Engineer: The target is a UPF0033 domain-containing protein from Actinomycetota: MATELDCRGKRCPLPIIELSKKIKESELGQEVLLLSDDPATAADLTAWARMTGNEFKVISTDNFLITKSN

The starting nanobody, numbered sequentially along its chain, is: QVQLQESGGGLVQAGGSLRLSCATSTHLSDGYSIAWFRQAPGKEREFVAVLFLGIDIADYANSVKNRFTISRDNAKNTVYLQMNSLKPEDTAVYYCAARTGFSGADRPETYDNWGQGTQVTVSS

Predicted starting complex, target first:
Amino acid sequence: MATELDCRGKRCPLPIIELSKKIKESELGQEVLLLSDDPATAADLTAWARMTGNEFKVISTDNFLITKSN
Amino acid sequence: QVQLQESGGGLVQAGGSLRLSCATSTHLSDGYSIAWFRQAPGKEREFVAVLFLGIDIADYANSVKNRFTISRDNAKNTVYLQMNSLKPEDTAVYYCAARTGFSGADRPETYDNWGQGTQVTVSS
């Protein structure tokens, strides 16, 4: 079951910073559903995921599913 | 708006170490990234390292991995570049730069604020 993190209305990189905090608190394999409507979200999230070794996929417009990976 | 000042450059023999400092005029919010670039005579600015302040993660150019470490002092408005096992090829003017965001942090054109540079010379 994914935990929802609603960052709509926030500008990048703030949604990614909040996501990073949430993921640090999470258990391996836990999923976070990030809601973010800043157009830069996908690019910043791509960079963040690469740097941290986590995974994400685009579910729909403004909806991103992140999995804490190891 | 933010002003950056590099220090700590100098002349060092190959195999030696230097620590560069990048002082910022104000506290930078968690949205900032601080990077080091370098430029040798006749070459373009080359990415060296970046620290993403809000997530406290560093990234490095392949040519400096395992030799250089970027860090910050939480009590000071200062980011450091520790340079170990220096090679003549590391000779350059080193610049620190600041921007917001994560994407494209290895490209100099994405940075809004630059220091004046500090010379590092590594003799063989």

Analyst: All structures and binding changes here are computed predictions rather than observations.

Engineer: Binder A105, in CDR3, makes no consistent target contact. Is A105→F predicted to be favourable or unfavourable for binding?

Analyst: Neither; it looks neutral. The phenylalanine finds no lasting partner either, so its extra hydrophobic surface probably goes unused. The starting design remains the baseline.

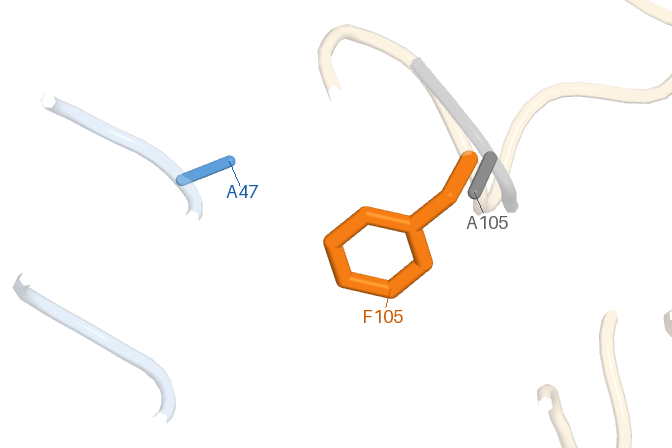
A105→F near target A47, with the old side chain gray, the new one orange and target residues blue. Each close-up shows one of several predicted models, with close polar atoms joined by dashes; the discussion ignores those that don't recur across predictions.

Engineer: Binder G101, also in CDR3, grazes target P13 and D44. Does G101→S cost any predicted binding?

Analyst: No cost; it holds about level, and the baseline stays. Serine hydrogen-bonds to D44, but that may merely repay the cost of pulling both groups out of water.

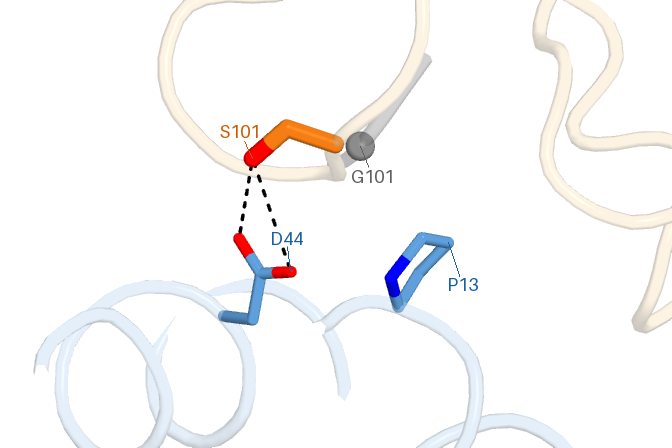
G101→S with target P13 and D44.

Engineer: Binder F102 in CDR3 rests against target P13, I16 and D44, and shares a backbone hydrogen bond with D44. With F102→M, do we expect a gain, a loss or no real change?

Analyst: No real change, so phenylalanine stays. Methionine keeps its packing against I16 and D44 and reaches target W48, but gives up P13 and the hydrogen bond. The trade seems roughly even.

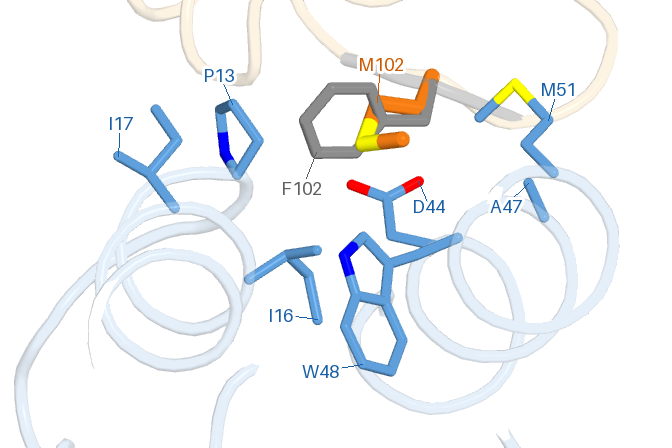
F102→M with target P13, I16, D44 and W48.

Engineer: In CDR2, binder I55 lies against target S20 and has a backbone hydrogen bond with target K24. Does the I55→L candidate hold on any differently?

Analyst: Not really; predicted binding is much as before, and we keep isoleucine. The candidate has no reliable pose, so its contacts can't explain the result.

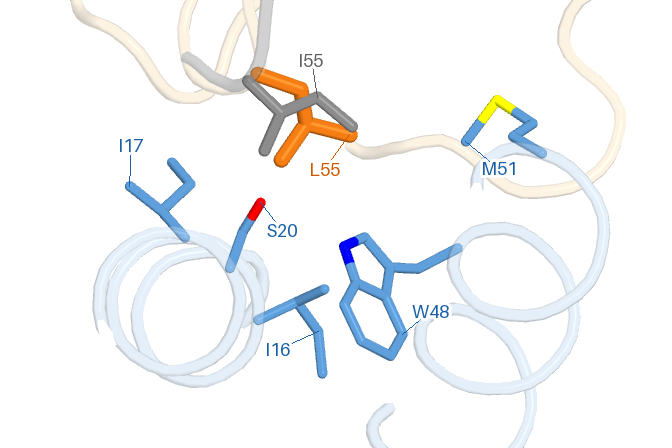
I55→L with target I17, S20 and W48.

Engineer: What happens to affinity when I55→G removes that side chain from beside S20?

Analyst: Predicted affinity falls, so the baseline stands. The pose is again uncertain, but glycine offers little packing surface and may leave the loop too flexible.

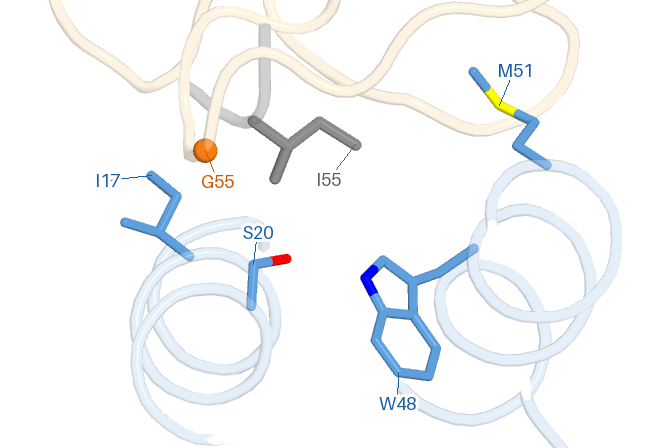
I55→G with target I17, S20, W48 and M51.

Engineer: Binder G31 in CDR1 only brushes target P13 and I17. Is G31→Y favourable or unfavourable?

Analyst: Unfavourable in the prediction, and glycine stays. No dependable pose emerges, so it is only a guess that the ring crowds the interface or disturbs the loop.

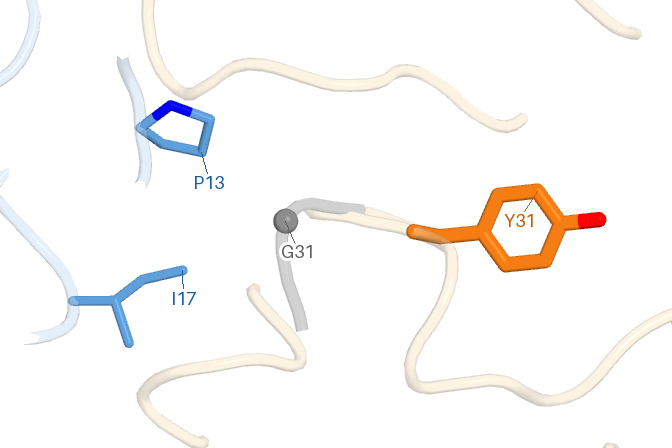
G31→Y laid onto the earlier design's pose, with target P13 and I17.

Engineer: Back to binder F102, against target P13, I16 and D44. Does F102→L cost us anything?

Analyst: No, it gains predicted binding and becomes the baseline. Leucine retains P13, D44 and the backbone hydrogen bond, and exchanges I16 for target W48. Its compact, branched tip probably fits this helical surface better than a flat ring.

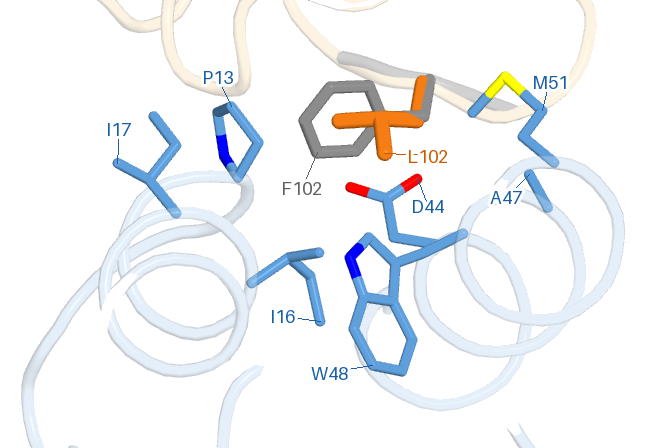
F102→L with target P13, I16, D44 and W48.

Engineer: Binder T100 in CDR3 has no stable contact with the target. Say we add T100→Y: gain, loss or no real change?

Analyst: A predicted gain, and we carry it forward with L102. Tyrosine packs against target P13, and aromatic rings generally pair well with proline. Binder D59 also meets target M51, and binder S103 adds a hydrogen bond to target D44. L102 loses P13, W48 and its backbone bond to D44, so the benefit may involve a wider resettling.

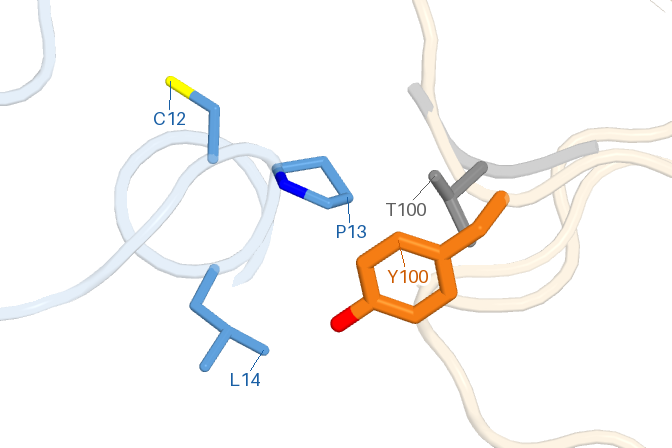
T100→Y with target C12, P13 and L14.

Engineer: On this baseline, binder G101 just skims target P13. If we swap in G101→S here, does the grip change?

Analyst: Yes, the modelled grip weakens, so glycine stays. Serine only grazes P13 and target D44, without its earlier hydrogen bond. With both neighbours changed, it may be harder to accommodate: a neutral substitution need not stay neutral in another background.

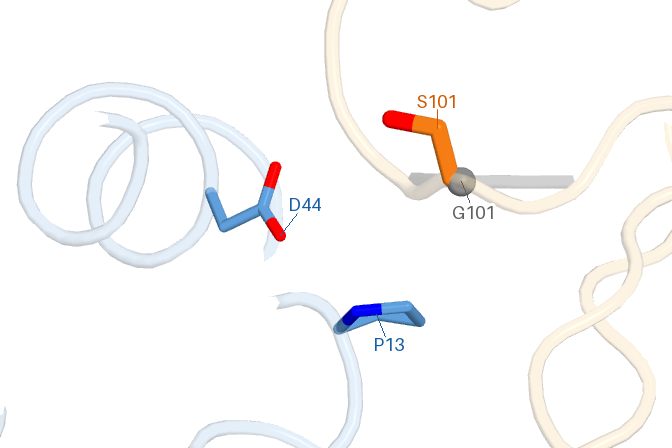
G101→S in the design carrying Y100 and L102, with target P13 and D44.

Engineer: Binder Y100 sits against target P13. What does Y100→S do to affinity?

Analyst: Computed affinity falls, and tyrosine is retained. Serine hardly reaches P13. The binder's D59 loses target M51, its S103 loses the added bond to target D44, and its L102 leaves I16 while recovering W48 and the backbone bond. This largely undoes the changes that came with tyrosine, suggesting the ring supports that arrangement.

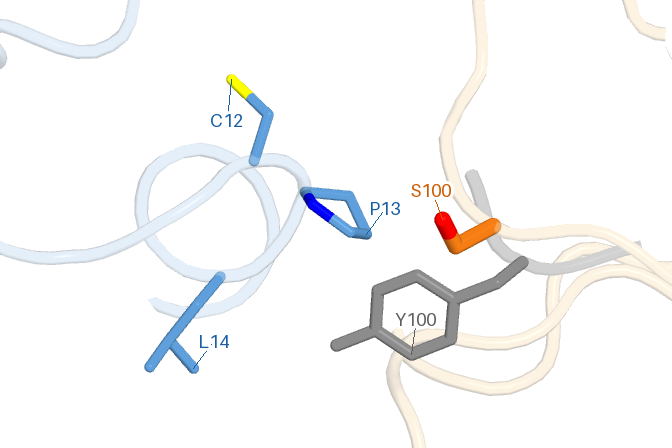
Y100→S with target C12, P13 and L14.

Engineer: Binder I57 in CDR2 leans on target M51. Would I57→F be favourable or unfavourable?

Analyst: It is predicted to be unfavourable, leaving the baseline unchanged. The ring still contacts M51, and binder I55 gains target W48, but binder D59 loses both M51 and its salt bridge with target R50. The extra bulk may displace that charge pair.

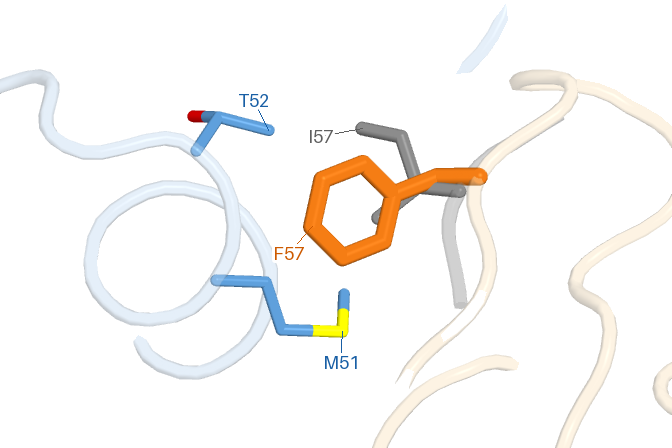
I57→F with target M51 and T52.

Engineer: Binder L102 now nestles against target I16 and D44. Is there a cost to L102→V?

Analyst: Yes, predicted binding is lost, so leucine stays. Valine makes only glancing contact with target P13, D44, A47 and M51. Binder I55 picks up W48, while binder I57 loses M51. Valine is probably too short to fill the site.

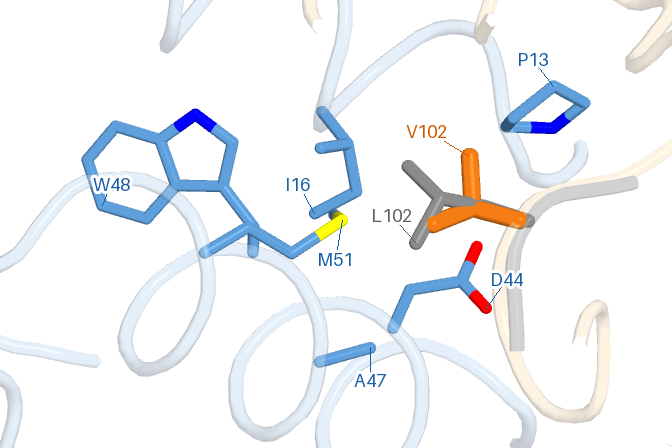
L102→V with target P13, I16, D44, A47 and M51.

Engineer: Binder F52 in CDR2 also contacts target M51. Say we introduce F52→N: gain, loss or no real change?

Analyst: A predicted loss, and we keep phenylalanine. Asparagine leaves M51 and scarcely reaches target I17. Binder L102 shifts from I16 to W48 and M51, and binder I55 meets W48, apparently without compensating. A small polar amide likely suits this greasy patch poorly.

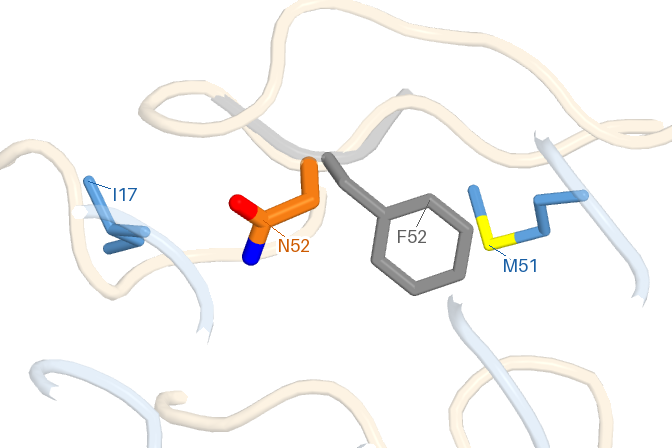
F52→N with target I17 and M51.

Engineer: Binder G101 still lightly touches target P13. Does the G101→Y candidate hold on differently?

Analyst: Yes, it is expected to hold less well, so glycine remains. Tyrosine packs against target C12, A40 and D44, and binder L102 regains P13, W48 and its backbone bond. However, L102 loses I16, binder D59 loses M51, and binder I55 loses its bond to K24. Taken with serine, this suggests the loop now prefers no side chain here.

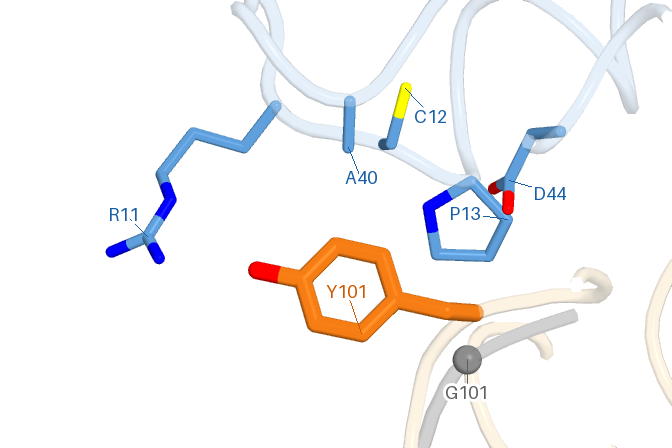
G101→Y with target C12, P13, A40 and D44.

Engineer: Binder I55 currently contacts target I17 and S20, with its backbone bond to K24. What happens to affinity with I55→P?

Analyst: Predicted affinity rises sharply, making this the baseline. Proline keeps only S20, but its neighbours rearrange: binder F52 moves from target M51 to P13 and I17, binder I57 gains W48, and binder L102 leaves I16. Proline restricts the backbone and may hold CDR2 in a better-fitting shape. That would agree with leucine changing little and flexible glycine doing worse.

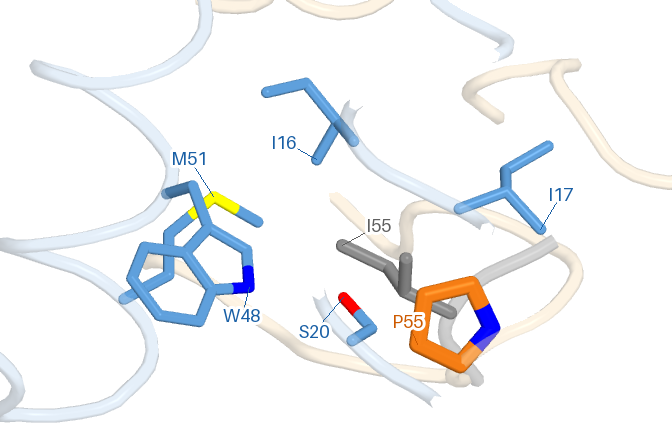
I55→P with target I16, I17, S20 and W48.

Engineer: Binder L102 now sits among target D44, A47, W48 and M51. Is L102→F favourable or unfavourable?

Analyst: Strongly unfavourable in the prediction, so leucine stays. The ring lies against target P13, I16 and I17 instead, and binder S103 loses its packing against A43 and D44. Phenylalanine seems unable to take leucine's place, and may compete with binder F52 for P13 and I17.

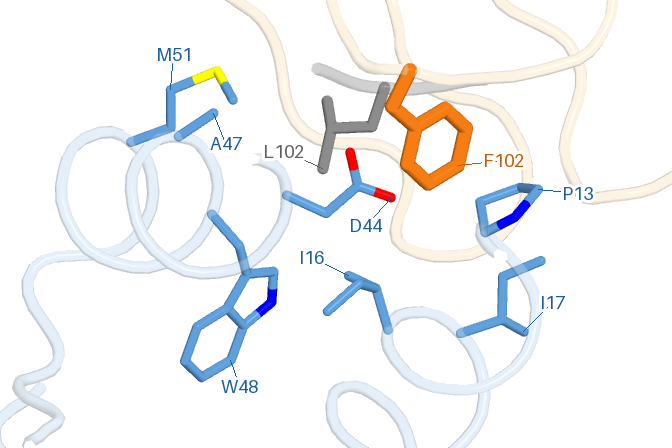
L102→F with target P13, I16, I17, D44, A47, W48 and M51.

Engineer: Which design is best overall?

Analyst: The one carrying I55→P + T100→Y + F102→L, which has a confidently modelled interface and is predicted to bind far better than the start: QVQLQESGGGLVQAGGSLRLSCATSTHLSDGYSIAWFRQAPGKEREFVAVLFLGPDIADYANSVKNRFTISRDNAKNTVYLQMNSLKPEDTAVYYCAARYGLSGADRPETYDNWGQGTQVTVSS

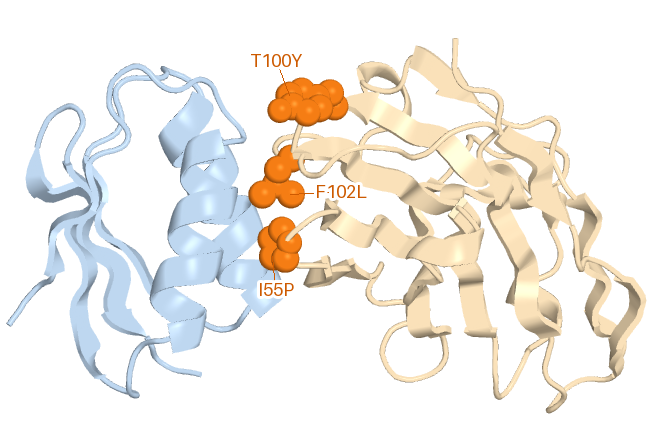
The whole final complex, with the target pale blue, the binder pale orange and side chains that differ from the start as orange spheres.

Engineer: What does this target want from a binder?

Analyst: The predictions favour closely fitted hydrophobic side chains on a mostly helical surface. In CDR3, that means leucine at 102 against target D44, A47, W48 and M51, and an aromatic residue at 100 against target P13. In CDR2, they favour proline at 55 beside target S20, a hydrophobic ring at 52 on target P13 and I17, and isoleucine at 57 on target W48, M51 and T52.

Polar contacts complete the modelled interface: binder S103 hydrogen-bonds to target D44, and binder D59 forms a salt bridge with target R50, though neither binder position is varied directly.

The predictions argue against small polar residues at binder positions 52 and 100, glycine at 55, valine or phenylalanine at 102, and aromatic bulk at 31 or 57. Position 101 is best left as glycine, where even added contacts bring no predicted benefit.